# Shaping an antibody interface against a DUF7673 protein

How does a binder grip a surface where greasy side chains lie among charges of both signs? Covering hydrocarbon is favorable, but taking water away from a charge is costly unless a partner replaces it. That is the problem posed by this largely helical site on a DUF7673 family protein from an unclassified Pseudomonas.

Target sequence: MIPYEAKPTPVHKTIVGEKIIAAIRILIRAATTGESDAEPVAAFLLAWHDPIVYGGFSIQDLWGMEESARNAAAILFAWISDNRATPQDLELELVFEAIGARWAN

Starting antibody Fv, VH and VL: VH: DVQLKQSGPGLVQPSQSLSITCTVSGFSLTDYGVHWVRQSPGKGLEWLGVIFGNSKTAYNAAFISRLTISKDNSKSQVFFKMNSLQANDTGIYYCGRLFDDGGLDYWGQGTSVTVSS VL: DIQMTQTTSSLSASLGDRVTISCRASQDVEEFINWYQQKPDGTVKLLIYYVSRLASGVPSRFSGSGSGTDYSLTISNLEQEDIATYFCQQSFFAPTTFGGGTKLEIK

Predicted starting complex, target first:
């Protein structure tokens, strides 16, 4: 059974560190507007967002990212390892589902 | 030939439920999400929630306790149900197809809803 | 929630004019800005998405620009059919939010 959080309350991200917010914003922009590295960046983000629906992320796909996105992914990954939070907890579920709809293959 | 057609009468008694069906054609509900937005004199355009192609939902926190969005993919129908309506829920309710980057490229014709005693 | 502000609620212009409608977000929304046209009969259509991309079937006299918190919609060579209310929307943060609208009238 999915817990009562099937309709979860948004989490205000203004208390999350600026470095992490900046990394997330870089990755979202790359997944949305990047040409060559949009797909591997989207896969990274979607694996964080909802791996049941969108699958996991291949670590070797980091090699397909531009340096700024790769650095942002490293920063975000380290933060995720210490913080059990999802894009929904940061009020980003709509933009992450939009990324999913574009790249859901 | 993308269309979203809304059903449902617009007069609702206070504390009752509102049900609107959005019937879509020209696309599959498994490929596109459908948003619900209302327009009222007091709050303008207000997002209520979405059901995505993968059937996940997201709701505006202001409505989450009384709003349920569901669908039947085989019938090309999206269902909107909101409980406990009050006078300030009066407005025009729209369904809209989710397009790229969160925009809604096709909208239903709107369902005018009046909540009166 | 992100507040979207269209400070001009009503705008009057002549046919053939160039009109700019402004929209400000209460914080940076990463250019996830969309624009809508609502005709007097209530019909709504998407004009612009992701700041500046024209939606299908929209005339090239419509354009969008902006970054950070400040965005605008420009209508060049204003035509009679452009009588409508124009709304901006941010789609980066949940809930997605709309501006209050700018009603455009001809003359």
């Amino acid at each position: 059974m999915i817990p009562y959080e099937a309709k979860p309350t948004p989490v205000h991200k203004t208390i999350v560190g600026e470095k992490i917010i900046a990394a997330i914003r870089i990755l979202i922009r790359a997944a949305t507007t990047g040409e060559s590295d949009a797909e591997p960046v989207a896969a990274f983000l979607l694996a964080w967002h909802d791996p049941i629906v969108y699958g996991g992320f291949s670590i070797q796909d980091l090699w397909g990212m531009e340096e700024s996105a790769r650095n942002a992914a490293a920063i975000l990954f380290a933060w995720i390892s210490d913080n059990r939070a999802t894009p929904q907890d940061l009020e980003l579920e709509l933009v992450f589902e939009a990324i999913g709809a574009r790249w859901a293959n | 030939d993308v269309q979203l057609k809304q059903s449902g009468p617009g007069l609702v008694q206070p504390s009752q439920s509102l049900s609107i069906t959005c019937t879509v054609s020209g696309f599959s509900l498994t490929d596109y999400g459908v948003h619900w937005v209302r327009q009222s004199p007091g709050k303008g355009l207000e997002w209520l929630g979405v059901i995505f192609g993968n059937s996940k939902t997201a709701y505006n926190a202001a409505f989450i306790s009384r709003l349920t969005i569901s669908k039947d993919n085989s019938k090309s129908q999206v269902f909107f149900k909101m409980n406990s309506l009050q006078a300030n829920d009066t407005g025009i309710y729209y369904c809209g197809r989710l397009f790229d980057d969160g925009g809604l490229d096709y909208w239903g014709q709107g369902t005018s809803v009046t909540v009166s005693s | 929630d992100i507040q979207m502000t269209q400070t001009t609620s009503s705008l009057s212009a002549s046919l053939g004019d160039r009109v700019t409608i402004s929209c400000r977000a209460s914080q940076d929304v990463e250019e996830f800005i969309n624009w809508y046209q609502q005709k007097p009969d209530g019909t709504v259509k998407l004009l612009i998405y992701y700041v500046s991309r024209l939606a299908s079937g929209v005339p090239s006299r419509f354009s969008g620009s902006g970054s950070g918190t400040d965005y605008s919609l420009t209508i060049s060579n204003l035509e009679q059919e452009d009588i409508a209310t124009y709304f901006c929307q941010q789609s980066f943060f949940a809930p997605t939010t709309f501006g209050g609208g700018t009603k455009l009238e001809i003359k």

All structures and binding effects here are computed predictions, not experimental findings. H: and L: mark the antibody's heavy and light chains, and unprefixed residues belong to the target. Numbering runs sequentially along each chain and follows no antibody scheme. Each variant is built on and compared with the reference, the best design so far.

## 1. L:E31Y and L:F92Q

Swapping in L:E31Y and L:F92Q is predicted to weaken binding. In CDR-L1, tyrosine lies against R29 but cannot reproduce the glutamate's salt bridge. In CDR-L3, glutamine only grazes the R25, I28 and L92 surface that phenylalanine covered. Either loss could be responsible, and the starting design remains the reference.

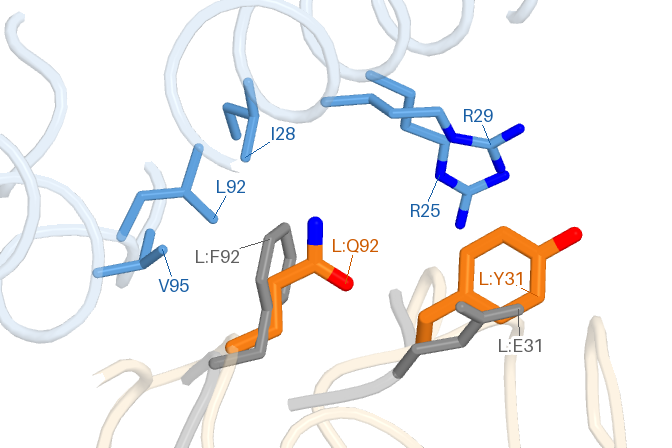
L:F92Q and L:E31Y near R25, I28, R29, L92 and V95, with old side chains gray, new ones orange and target residues blue. In every panel, a dashed line is a polar contact in that particular model; the description keeps to bonds found in a majority of the models.

## 2. H:G33S and H:L98E

With H:G33S and H:L98E, the design is a better predicted binder, and both swaps are carried forward. Position H:33 in CDR-H1 has no lasting target contact before or after, while the new CDR-H3 glutamate merely brushes A98. H:K56 also stops resting against E97. These contacts do not explain the gain.

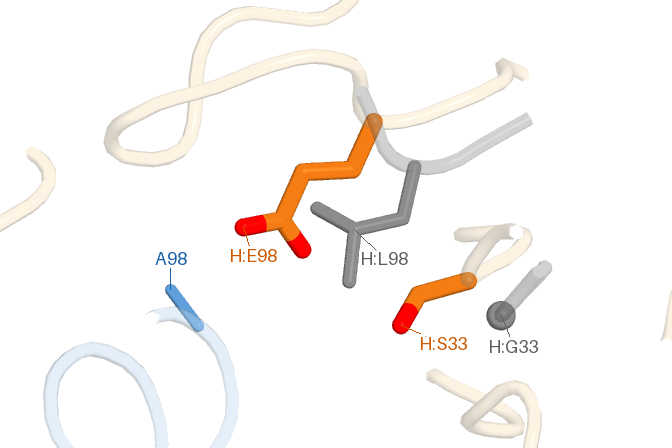
H:L98E and H:G33S, shown with target A98.

## 3. H:G102L

H:G102L leaves predicted binding about the same. Leucine reaches from CDR-H3 to L94, V95 and A98, a hydrophobic patch the glycine did not engage. Elsewhere, H:K56 regains its packing with E97, but H:N54 loses its hydrogen bond to that residue, perhaps offsetting the benefit. The swap is set aside.

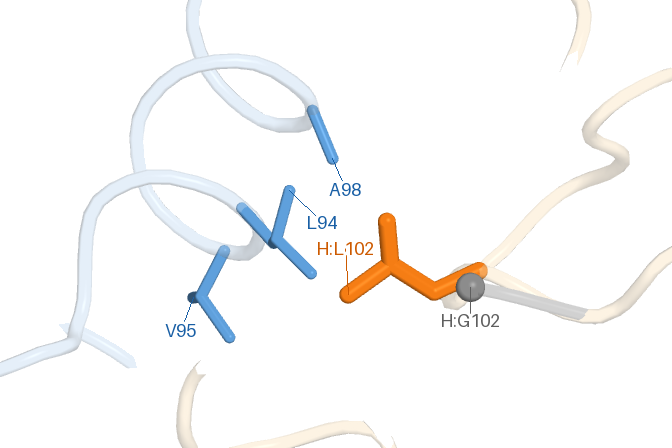
H:G102L beside L94, V95 and A98.

## 4. L:F32R and L:F92Q

Combining L:F32R with L:F92Q brings a large predicted loss, and the variant cannot be reliably placed on the target. In the reference, L:F32 covers I28 and V95, and L:F92 covers I28 and L92. Charged and polar replacements probably suit this greasy patch poorly. The reference stands.

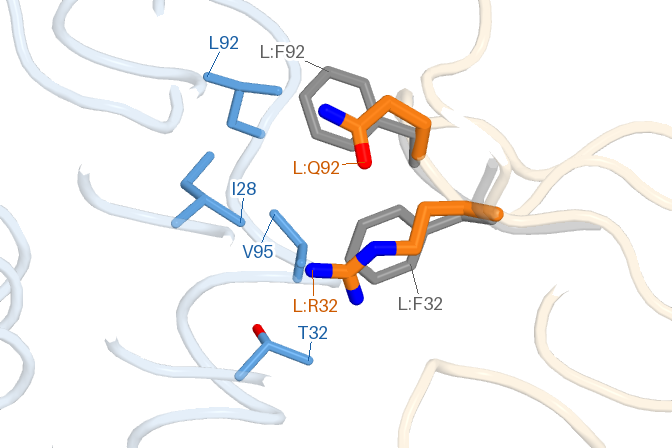
L:F92Q and L:F32R superimposed on the reference complex, with I28, T32, L92 and V95.

## 5. L:E30Q and L:Y50Q

The pair L:E30Q and L:Y50Q ranks about level with the reference and is not kept. Glutamine at L:30 gives up salt bridges to R25 and R29 but lies along I21 and R25. In CDR-L2, L:Q50 loses the tyrosine's contact with T33. Neither the bridges nor that contact appears indispensable.

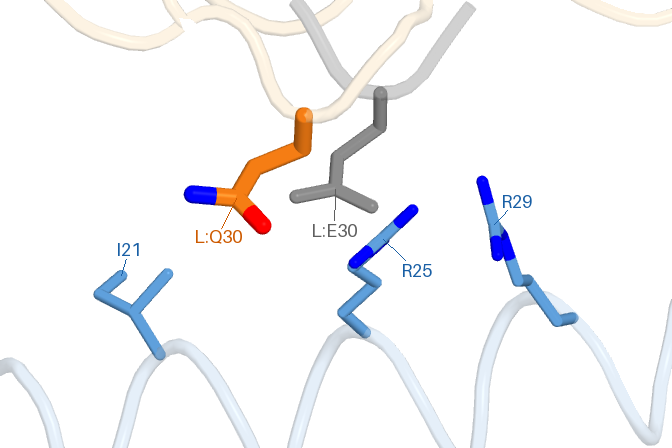
L:E30Q with I21, R25 and R29.

## 6. H:E98A and L:F93Y

H:E98A together with L:F93Y makes little predicted difference, so the reference stays. Alanine loses the faint touch on A98. Tyrosine keeps the CDR-L3 ring against L92, adds contact with E91 and hydrogen-bonds to R25. Either both swaps are nearly neutral or their effects cancel.

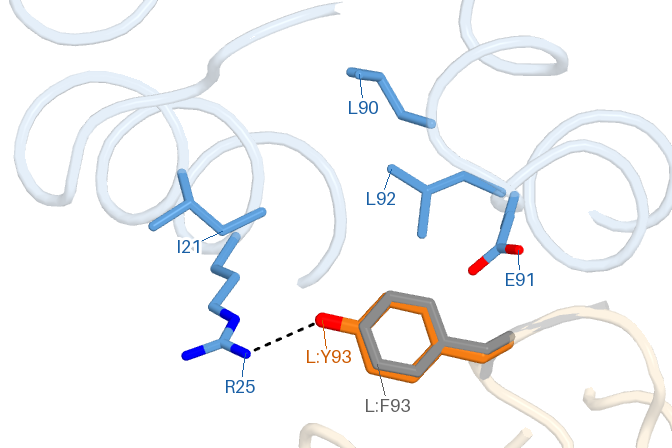
L:F93Y among I21, R25, L90, E91 and L92.

## 7. H:D101S and L:F92N

Introducing H:D101S and L:F92N is predicted to diminish binding sharply, leaving no dependable model of the complex. The swaps remove a CDR-H3 aspartate paired with R102 and the ring covering I28 and L92. Making L:92 polar is a recurring suspect, though never tested alone. Both swaps are dropped.

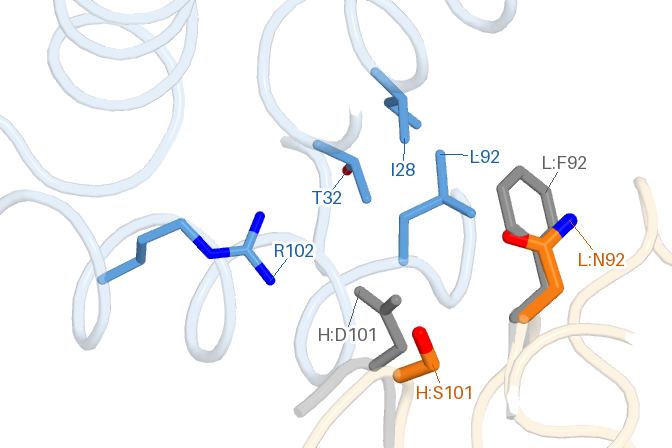
L:F92N and H:D101S overlaid on the reference complex, near I28, T32, L92 and R102.

## 8. L:E30K and L:E31D

The variant carrying L:E30K and L:E31D ranks far worse, with its placement uncertain, and is discarded. L:E30 pairs with R25 and R29, whereas L:E31 only skims R29 in the reference. Since neutral glutamine was tolerated at L:30, repulsion between lysine and the arginines is a plausible cause, although the shorter aspartate may contribute.

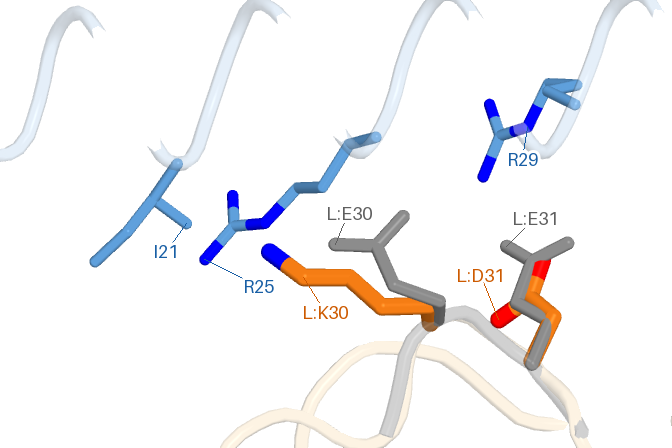
L:E30K and L:E31D mapped onto the reference complex, beside I21, R25 and R29.

## 9. H:D101L and H:G102L

H:D101L and H:G102L are predicted to strengthen binding, giving a new reference. H:L101 trades the salt bridge with R102 for contact with T32, and H:L102 settles against L94 and V95. Nonpolar cover appears to suit this stretch, even though L:R53 now sits near the like-charged R102. Because H:G102L alone was neutral, the gain probably needs the H:101 swap, by itself or in combination.

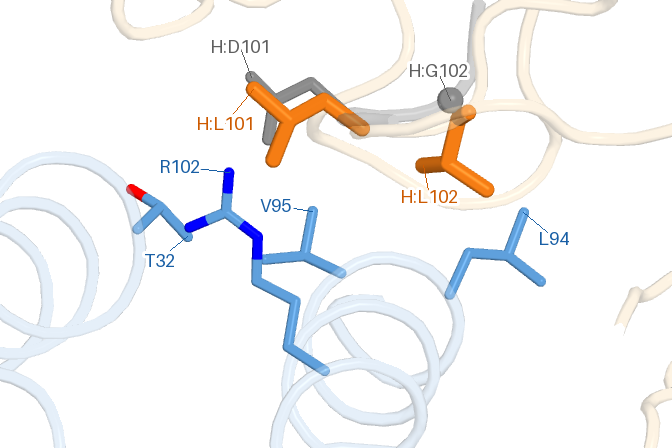
H:D101L and H:G102L with T32, L94, V95 and R102.

## 10. H:D100N and L:A94S

Adding H:D100N and L:A94S yields a poorer predicted binder, and neither is retained. In CDR-L3, serine preserves alanine's backbone hydrogen bond with E91 and its contact with L94, while gaining hydrogen bonds to E93 and the E91 backbone. However, the neutral asparagine in CDR-H3 loses the salt bridge to R102, and H:N54 lets go of E97. Those losses may outweigh the new bonds, which must compete with water.

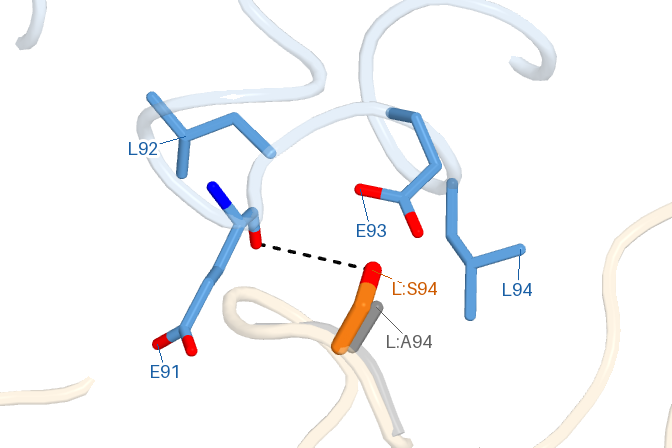
L:A94S next to E91, L92, E93 and L94.

## 11. H:L102Y and L:A94Y

A steep predicted loss follows H:L102Y and L:A94Y, and no trustworthy bound arrangement emerges. Both original side chains touch L94, and L:A94 lies close enough for a backbone hydrogen bond with E91. Bulky tyrosine may crowd either position. The reference is unchanged.

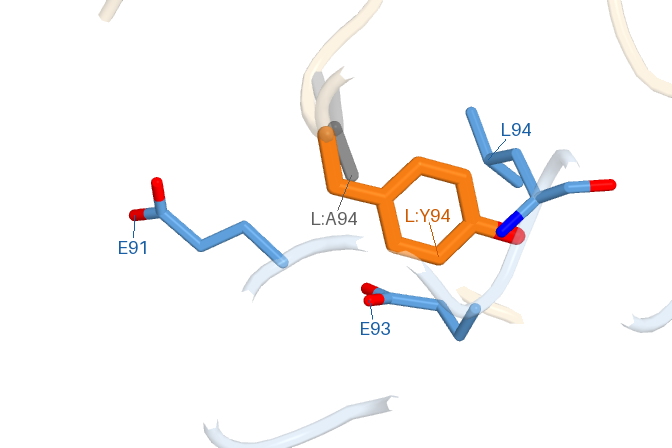
L:A94Y superimposed on the reference complex, with E91, E93 and L94.

## 12. H:F52E and L:F93V

H:F52E plus L:F93V is predicted to weaken binding severely, again without a reliable complex, and is not carried forward. The CDR-H2 phenylalanine lies against L94 and E97, so glutamate would put a negative charge beside both hydrocarbon and another acid. Valine may also be too short to cover L92 as L:F93 does.

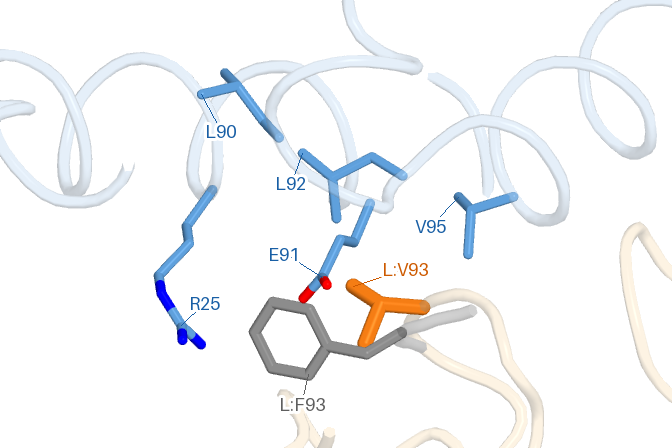
L:F93V overlaid on the reference complex, near R25, L90, E91, L92 and V95.

## 13. H:F52Q

On its own, H:F52Q ranks worse, so phenylalanine stays. Glutamine still meets E97 but loses L94. The H:N54 hydrogen bond to E97 and the H:L102 contact with V95 also disappear. With no added charge to blame, the ring itself seems valuable, perhaps as a support for its neighbors.

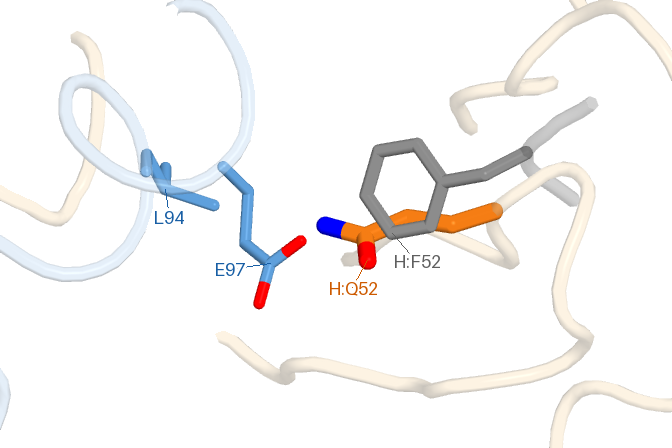
H:F52Q beside L94 and E97.

## 14. L:S91V

Predicted binding hardly moves with L:S91V, which is left out. Serine and valine alike only graze V95 from CDR-L3. Elsewhere, L:E31 gains a salt bridge to R29 while H:L102 loses V95. Extra hydrophobicity probably offers little where it scarcely reaches the target.

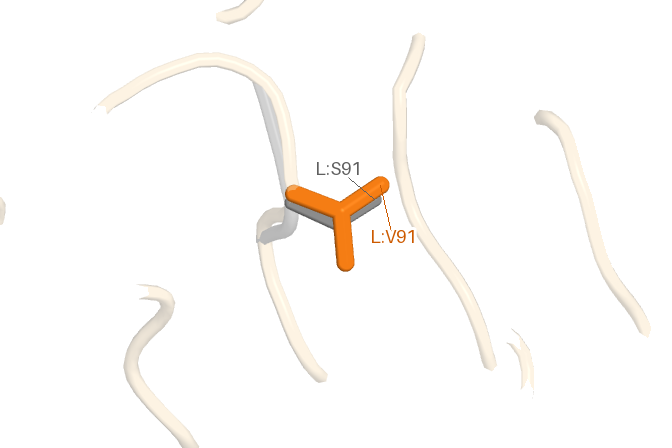
L:S91V, with no target residue near enough to be drawn.

## 15. H:L101A

Trimming the side chain with H:L101A has no clear predicted effect, and the reference keeps leucine. Contact with T32 vanishes, as does the H:D100 salt bridge to R102, while H:L102 gains A98 and L:R53 no longer sits close to R102. The gain in variant 9 may therefore owe more to removing aspartate than to covering T32.

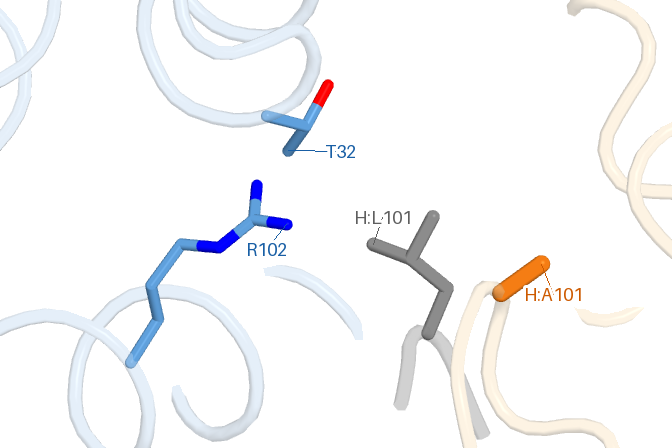
H:L101A with T32 and R102.

## 16. L:F32S and L:F92T

L:F32S with L:F92T is predicted to diminish binding and is rejected. Serine abandons I28 and V95, and threonine makes only glancing contacts where the ring covered R25, I28 and L92. The antibody shifts, bringing CDR-H2 against A98 and A101 but breaking the H:N54 hydrogen bonds and the H:K56 salt bridge to D50. The light-chain rings appear to help position the whole interface.

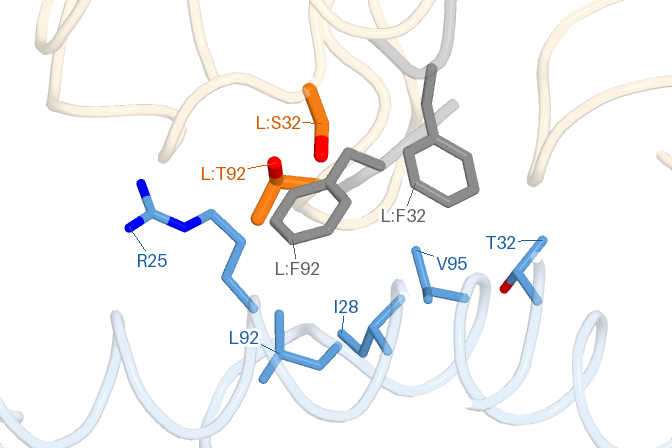
L:F92T and L:F32S near R25, I28, T32, L92 and V95.

## 17. H:N54H

H:N54H is predicted to boost binding and becomes the reference. Histidine retains this CDR-H2 position's hydrogen bonds to Y54 and E97, and its ring adds packing against V53 and E97. L:Y50 also gains T32, although H:K56 loses its contacts with E97 and H:L102 loses V95. The likely benefit is covering more surface while still satisfying the polar partners.

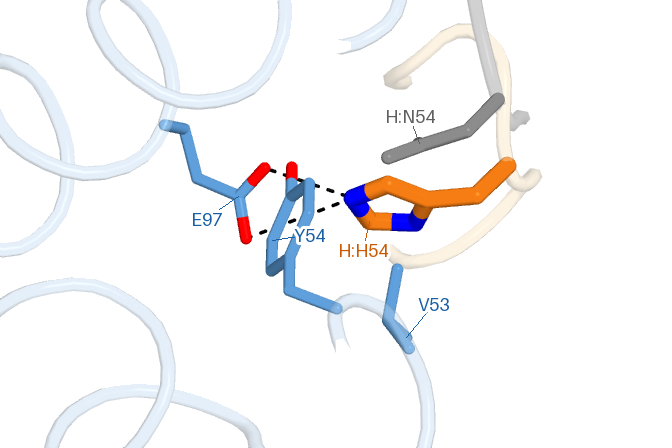
H:N54H among V53, Y54 and E97.

## 18. L:D28E and L:R53E

L:D28E and L:R53E together rank about the same as the reference and are not adopted. The longer CDR-L1 acid keeps its backbone hydrogen bond to R25 but loses the salt bridge. In CDR-L2, glutamate removes the positive charge near R102 without forming a steady contact. Relieved repulsion may balance the lost pairing.

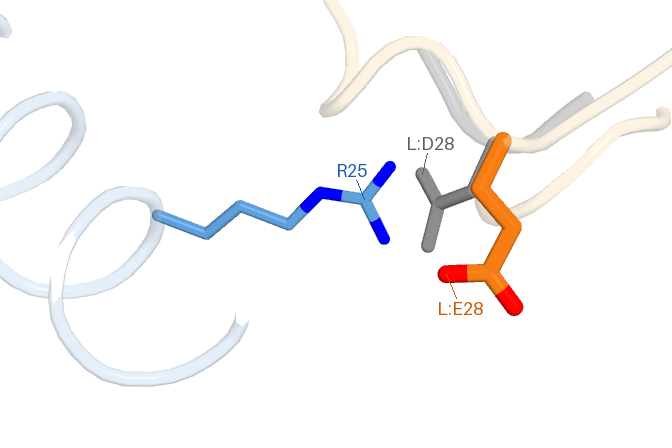
L:D28E beside R25.

## The resulting design

Variant 17 is the best overall, and a far better predicted binder than the start, with a confidently modelled interface. It carries H:G33S, H:N54H, H:L98E, H:D101L and H:G102L, and its light chain is unchanged.

Final sequences: VH: DVQLKQSGPGLVQPSQSLSITCTVSGFSLTDYSVHWVRQSPGKGLEWLGVIFGHSKTAYNAAFISRLTISKDNSKSQVFFKMNSLQANDTGIYYCGREFDLLGLDYWGQGTSVTVSS VL: DIQMTQTTSSLSASLGDRVTISCRASQDVEEFINWYQQKPDGTVKLLIYYVSRLASGVPSRFSGSGSGTDYSLTISNLEQEDIATYFCQQSFFAPTTFGGGTKLEIK

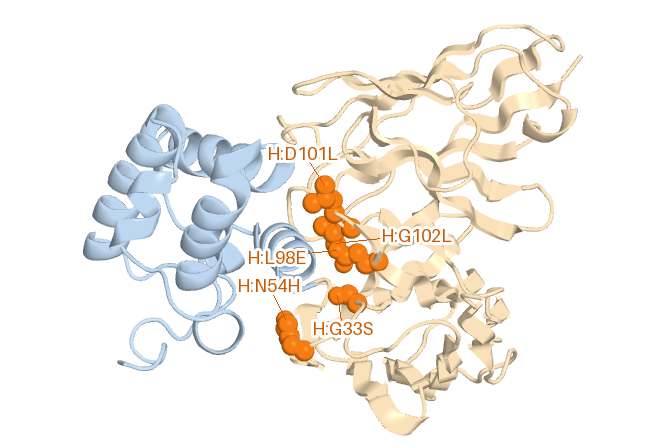
The whole final complex, with the target pale blue, the binder pale orange and side chains that differ from the start as orange spheres.

## What this target wants

The predictions favor large hydrophobic side chains over I28, L92, L94 and V95. L:F32 and L:F92 cover one end of this patch, with an aromatic ring at L:93 alongside, though the evidence comes from paired swaps. Next to L94 and E97, phenylalanine is preferred at H:52. Histidine at H:54 combines hydrogen bonding with packing around V53, Y54 and E97. In CDR-H3, leucine or alanine at H:101 works alongside leucine at H:102, and L:94 appears best left as a small alanine.

Around this core, the modelled complex pairs L:D28, L:E30 and L:E31 with R25 and R29, H:D100 with R102, and H:K56 with D50. Several of these salt bridges can be lost at little predicted cost. The predictions argue against polar replacements for the core phenylalanines and, more tentatively, against a positive charge facing R25 and R29 or bulky additions around L94.